Mutating a nanobody against ribosomal protein L18

The target is 50S ribosomal protein L18 from Auxenochlorella protothecoides: MAGLQKVRPYQLQLFFSNKYAYAQIWKVSGDKHTVAAAASTIEKGLQEGLESTSDKGACARVAQTLAERAQAAGIDTVSWQRKPRQRFHGKVAALVTGLKEAGIKMM

The starting binder is a 117-residue nanobody: QVQLQESGGGLVQPGGSLRLSCAASGSISDGDNVGWYRQAPGKQREPVAISFGSSITLYAEPVKGRFTISRDNAQNKVYLQMNSLKPEDTAVYYCWLLNIRRFPESWGQGTQVTVSS

Predicted starting complex, target first:
Amino acid sequence: MAGLQKVRPYQLQLFFSNKYAYAQIWKVSGDKHTVAAAASTIEKGLQEGLESTSDKGACARVAQTLAERAQAAGIDTVSWQRKPRQRFHGKVAALVTGLKEAGIKMM
Amino acid sequence: QVQLQESGGGLVQPGGSLRLSCAASGSISDGDNVGWYRQAPGKQREPVAISFGSSITLYAEPVKGRFTISRDNAQNKVYLQMNSLKPEDTAVYYCWLLNIRRFPESWGQGTQVTVSS
Repeated sequence: MAGLQKVRPYQLQLFFSNKYAYAQIWKVSGDKHTVAAAASTIEKGLQEGLESTSDKGACARVAQTLAERAQAAGIDTVSWQRKPRQRFHGKVAALVTGLKEAGIKMM
Repeated sequence: QVQLQESGGGLVQPGGSLRLSCAASGSISDGDNVGWYRQAPGKQREPVAISFGSSITLYAEPVKGRFTISRDNAQNKVYLQMNSLKPEDTAVYYCWLLNIRRFPESWGQGTQVTVSS
């Protein structure tokens, strides 16, 4: 049926493979979502100067780039809901903290 | 877990074209990430063309302007149009899918592309 338009349509999603870090901001509208901004160490441009594409340093690089892309797209606030199996330490903490330090408001 | 099946590889002369297809056993939505990687002999698998959801596309520098990724969510298919092929494009090409929220990435079995003069 008709749903209420939510105040926080942007959601942060994180995934870490053995080799790469992925971070995306989803724009959610009703039961649909689209990727509004993304950054990942699969991008050669993000790999320059990294010792690894999957460590905490890599996550900080992804956060910096994602924040720049989000801000360029007019996104300054995202919601992030920690998944049951996703703890706030290590790579997750580096990425989320990096977004906050770059000026993205986390709800 | 979604199963992926590639097709369309083969032998082609330099300058030629090929279109790779990837059929997914399950639904592909606008939020899913899909793409193509390749692995040349003796090298690591590397990304070629990635669609982050249906709205953001990224190409490896050597293929920009020559390769085009597309998706048909209604038919659960992903395509890679490869034009102006060069010998350095010779590799096994793998279809890739990631639902960043739900499950680990899925890979196809690969399809061989050989560009030989």

The site is mostly β-strand, with adjoining loops. The binder's CDR3 lies against target Gln13, Phe15, Tyr22 and Trp26, CDR2 reaches from target Val35 to Ile42 and Glu43, and Asn33 in CDR1 hydrogen-bonds to target Gln24. Numbering is sequential along each chain, not by an antibody scheme.

All structures here are modelled, and every binding outcome is a prediction drawn from them rather than a measurement. Each trial mutates the binder and is compared with the parent, the best design so far.

The first trial is Gly53Leu, at a CDR2 glycine that only grazes target Val35. The predicted outcome is a large loss. No reliable pose emerges, which suggests there is no room for leucine here. The parent stays.

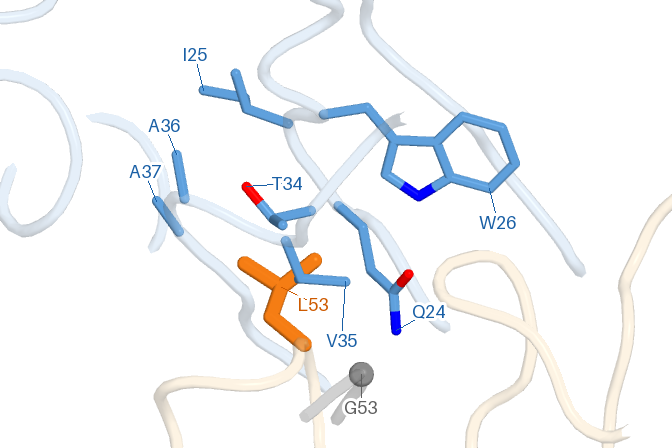
Gly53Leu overlaid on the parent's pose near target Gln24, Trp26 and Val35, with the old side chain gray, the new one orange and target residues blue. Only one of the repeated predictions is pictured each time, with dashes for its possible hydrogen bonds; some don't hold up in repeat predictions, and the text doesn't count them.

Gly31Val changes a CDR1 glycine in faint contact with target Trp26, His33 and Val35. After this mutation, the binder is predicted to bind tighter. Valine sits against all three and Thr34, probably filling vacant space with nonpolar surface. Although binder Gln44 loses its hydrogen bond to target Lys19, this design becomes the parent.

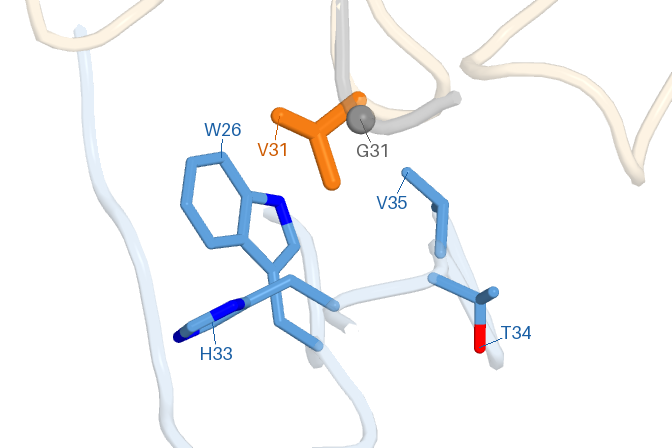
Gly31Val with target Trp26, His33, Thr34 and Val35.

Leu58Met alters a CDR2 residue resting against target Glu43. It gives a predicted affinity that is conserved. Methionine makes the same contact, so either long nonpolar side chain seems able to cover the glutamate's methylene groups. Leucine is retained.

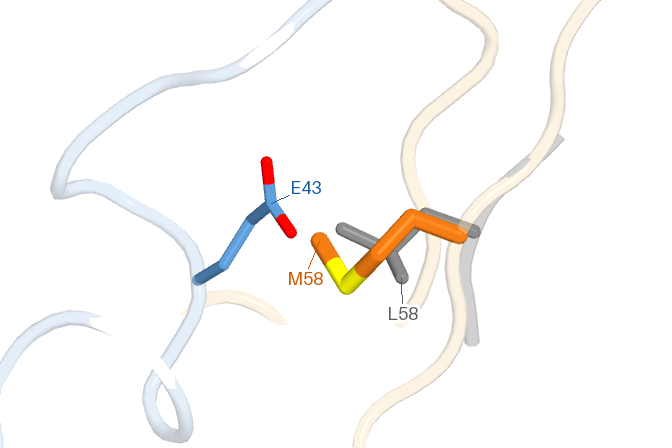
Leu58Met beside target Glu43.

Gly53Ile returns to the glycine skimming target Val35. The binder bearing it is expected to stick far worse than the parent. Again the complex cannot be modelled with confidence, so changing the branching apparently does nothing to relieve the crowding. The mutation is dropped.

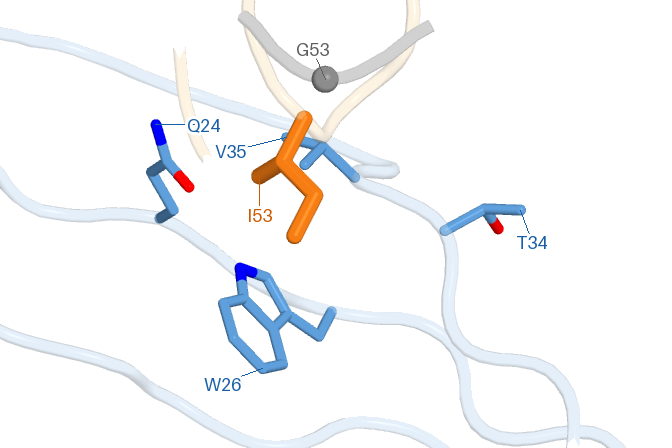
Gly53Ile overlaid on the parent's pose, with target Gln24, Trp26, Thr34 and Val35.

Ser55Asn replaces a CDR2 serine that hydrogen-bonds to the backbone of target Val35. In the model, it leaves binding about as it is. Asparagine also bonds to that backbone, which presumably makes the two small polar residues interchangeable. Serine stays.

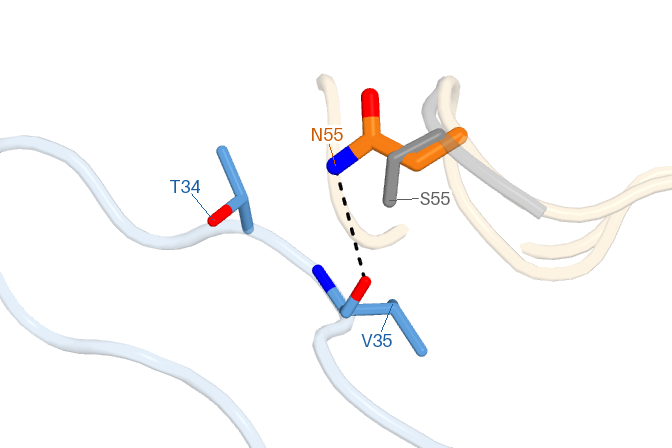
Ser55Asn with target Thr34 and Val35.

Leu98Tyr changes a CDR3 leucine that touches both Phe15 and Tyr22 of the target. The predicted consequence is weakened binding. Tyrosine keeps Phe15 but loses Tyr22, perhaps because a rigid ring fits these two aromatics less well than a compact aliphatic group. The parent is unchanged.

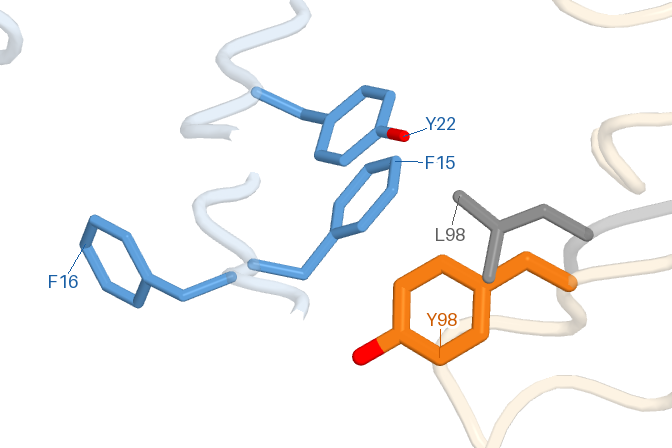
Leu98Tyr with target Phe15, Phe16 and Tyr22.

Leu58Ala shortens the side chain lying on target Glu43. Against the parent, the computed outcome is a loss. Alanine makes no lasting contact and binder Ser55 loses its hydrogen bond, although the backbone of binder Ile100 gains one to target Lys83. Since methionine is tolerated, reach is probably what matters, and leucine stays.

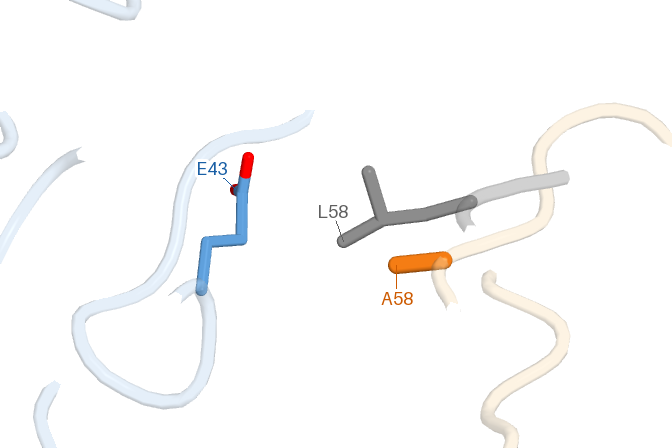
Leu58Ala beside target Glu43.

Val31Pro acts on the valine nestled against target Trp26, His33, Thr34 and Val35. After this mutation, the binder is expected to bind as before. Proline holds only Trp26 and His33, hinting that these rings are the important partners, though a stiffer loop might also compensate. Valine is kept.

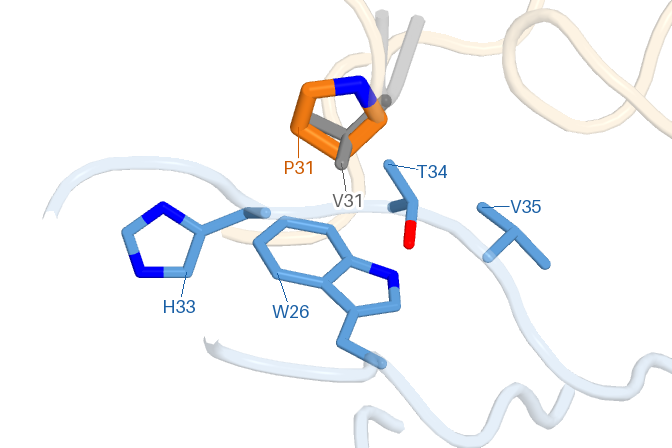
Val31Pro with target Trp26, His33, Thr34 and Val35.

Ser55Gly removes the side chain bonded to the backbone of target Val35. The predicted affinity is compromised. Glycine has no persistent contact with the target, and may also loosen the loop. Together with the asparagine result, this suggests that position 55 needs a side chain that reaches Val35, and serine remains.

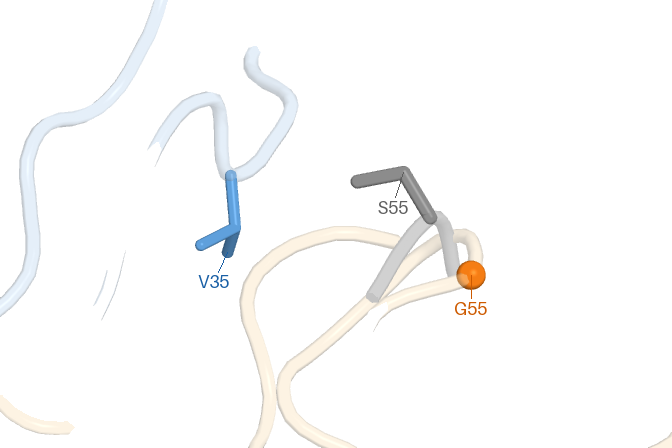
Ser55Gly beside target Val35.

Gly53Asp puts a negative charge where glycine brushes target Val35. The binder bearing it is predicted to stick far worse than the parent. It has no dependable pose, and because nonpolar replacements fare likewise, bulk is a likelier cause than charge alone. It is discarded.

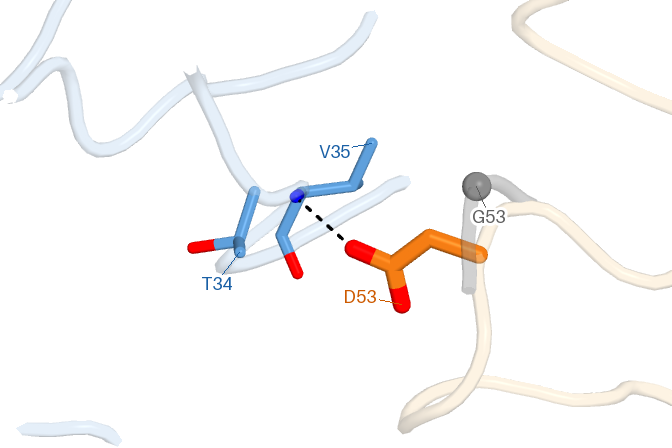
Gly53Asp with target Thr34 and Val35.

Gly53Lys places a long, flexible, positive side chain at the same glancing contact with target Val35. In the calculation, it greatly weakens binding. The binder again finds no convincing placement, so neither flexibility nor the opposite charge appears to help. Glycine stays.

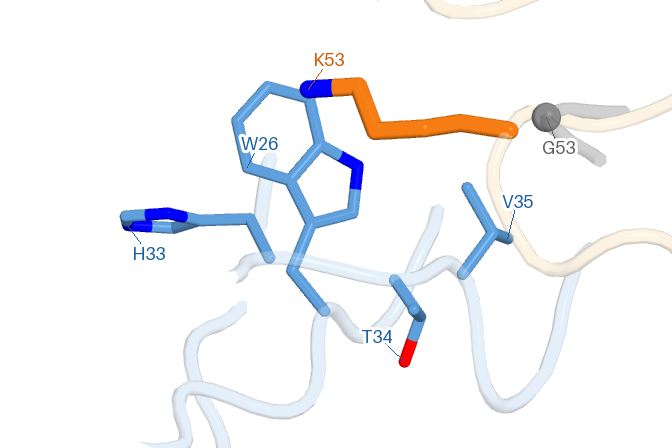
Gly53Lys overlaid on the parent's pose, with target Trp26, His33, Thr34 and Val35.

Val31Ile adds a carbon to the residue contacting target Trp26, His33, Thr34 and Val35. The expected consequence is preserved binding. Isoleucine keeps all but Val35 and so, like valine and proline, covers the two rings. Extra size seems to add nothing, and valine remains.

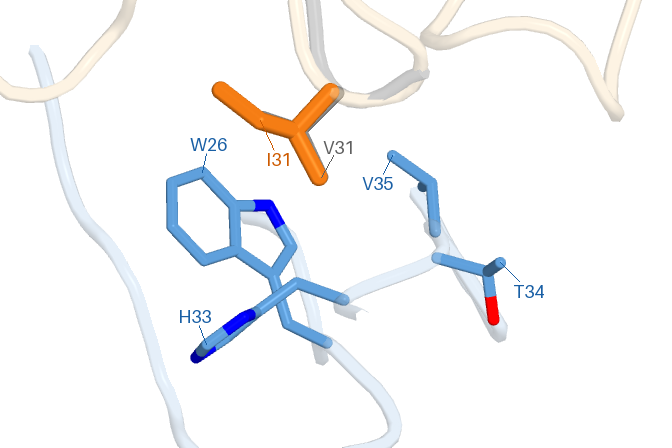
Val31Ile with target Trp26, His33, Thr34 and Val35.

Gly53Ala adds just a methyl group to the glycine at the edge of target Val35. The predicted outcome is a large loss. Alanine does settle against Val35, and binder Phe52 picks up target Tyr22, but binder Ser55 loses its hydrogen bond and Ile56 its contact with target Ala37. Even a methyl seems to displace CDR2, either by crowding or because the loop needs backbone angles that suit only glycine. The parent stands.

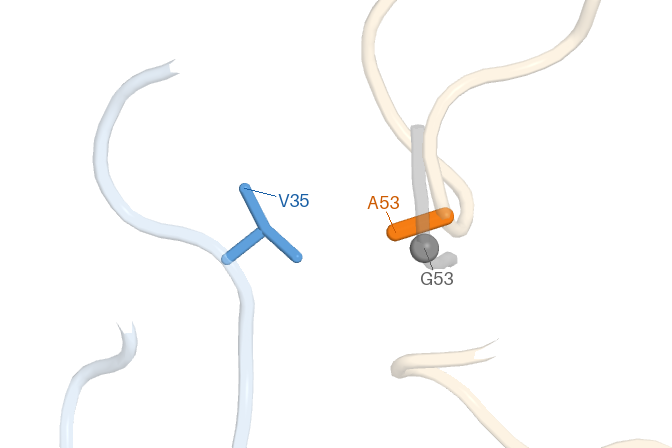
Gly53Ala beside target Val35.

Arg101Lys changes a CDR3 arginine lying against target Gln13 and Trp26. After this mutation, the binder is predicted to bind much as before. Lysine loses Gln13 but keeps Trp26, suggesting that a long, positively charged side chain against the indole is enough. Arginine is retained.

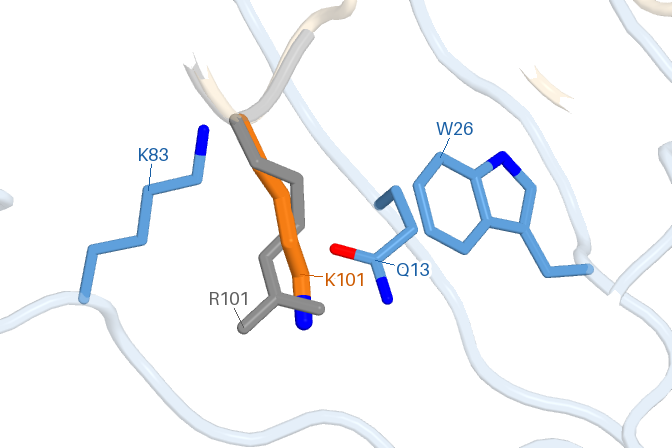
Arg101Lys with target Gln13, Trp26 and Lys83.

Phe103Gly removes a CDR3 ring that has no consistent contact with the target. It gives a computed affinity that is improved. Glycine only skims target Phe15, but the backbone of binder Arg101 now hydrogen-bonds to target Lys83, and binder Gln44 regains target Lys19. The benefit is probably indirect, with less bulk or more flexibility letting CDR3 settle. This design becomes the parent.

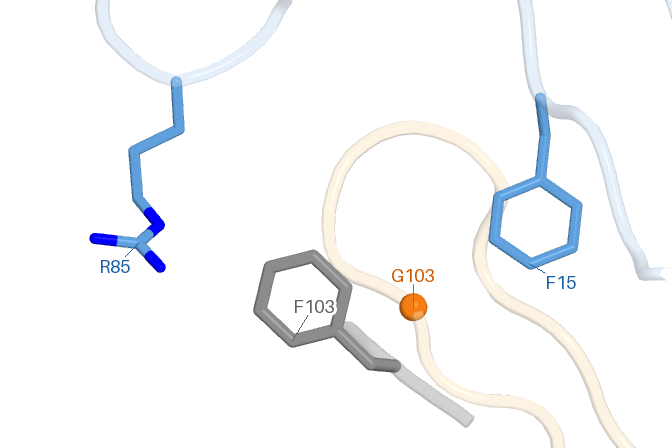
Phe103Gly with target Phe15 and Arg85.

Phe52Leu replaces a CDR2 ring resting on target Ala38 and Ile42. The binder bearing it is predicted to stick better than the parent. Leucine keeps Ile42 and trades Ala38 for Tyr22, while binder Asp30 gains target Thr34 and framework Pro47 gains target Ile42. Binder Ser55 now leans on Val35 without its hydrogen bond, and the Gln44 bond to Lys19 and the Ile56 contact with Ala37 both go. The smaller side chain may let the surfaces reseat more snugly, and the mutation is carried forward.

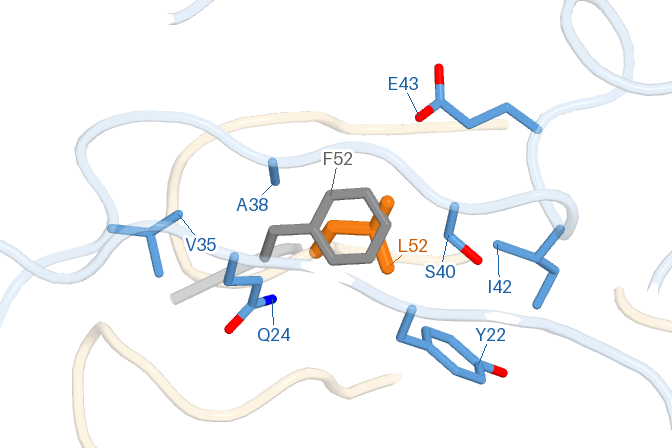
Phe52Leu with target residues including Tyr22, Ala38 and Ile42.

Trp96Phe shrinks the CDR3 ring that lies on target Tyr22. In the model, it weakens binding. Phenylalanine contacts Ile42 instead, binder Pro47 and Ile50 lose that residue, and binder Asp30 loses target Thr34. New hydrogen bonds, from the binder's Val31 backbone to target Gln24 and from binder Tyr37 to target Tyr20 and the Ile42 backbone, apparently cannot replace the lost packing. Tryptophan stays.

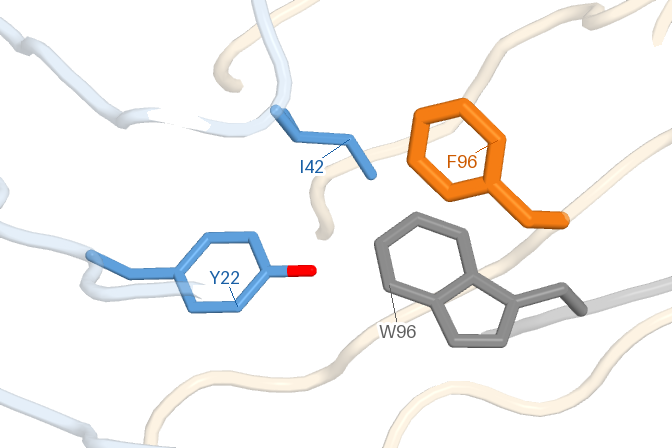
Trp96Phe with target Tyr22 and Ile42.

The best design overall carries Gly31Val, Phe103Gly and Phe52Leu. It has a confidently modelled interface and is predicted to bind far better than the start: QVQLQESGGGLVQPGGSLRLSCAASGSISDVDNVGWYRQAPGKQREPVAISLGSSITLYAEPVKGRFTISRDNAQNKVYLQMNSLKPEDTAVYYCWLLNIRRGPESWGQGTQVTVSS

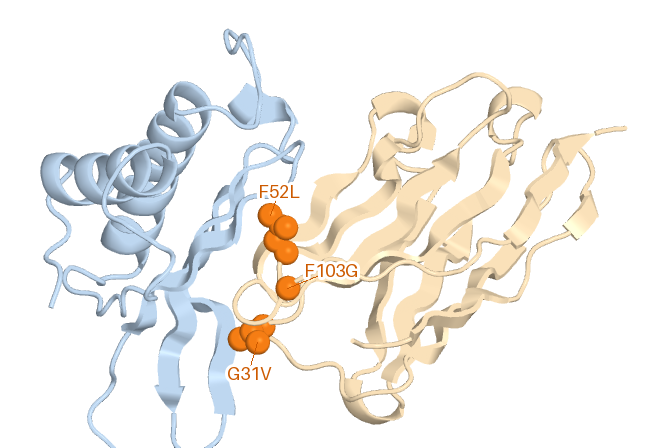
The whole final complex, with the target pale blue, the binder pale orange and side chains that differ from the start as orange spheres.

For this target, the predictions favor well-fitted nonpolar contacts. Around target Phe15, Tyr22 and Ile42, they prefer leucine to the aromatics tried at binder positions 52 and 98, but tryptophan to phenylalanine at 96. Target Trp26 is best served by a modest nonpolar residue at 31 and arginine or lysine at 101. Position 58 needs the reach of leucine or methionine to meet target Glu43, and 55 a small polar side chain against target Val35, though its hydrogen bond seems dispensable, as does that of binder Gln44. Binder Asn33, Ile50 and Ile100 also carry the interface, but their alternatives are untested.

The models favor glycine over phenylalanine at 103, and they argue against trimming 55 or 58 or trading packing for extra hydrogen bonds. Above all, they favor keeping glycine at 53, where every side chain tried, whatever its size or charge, brings a large predicted loss.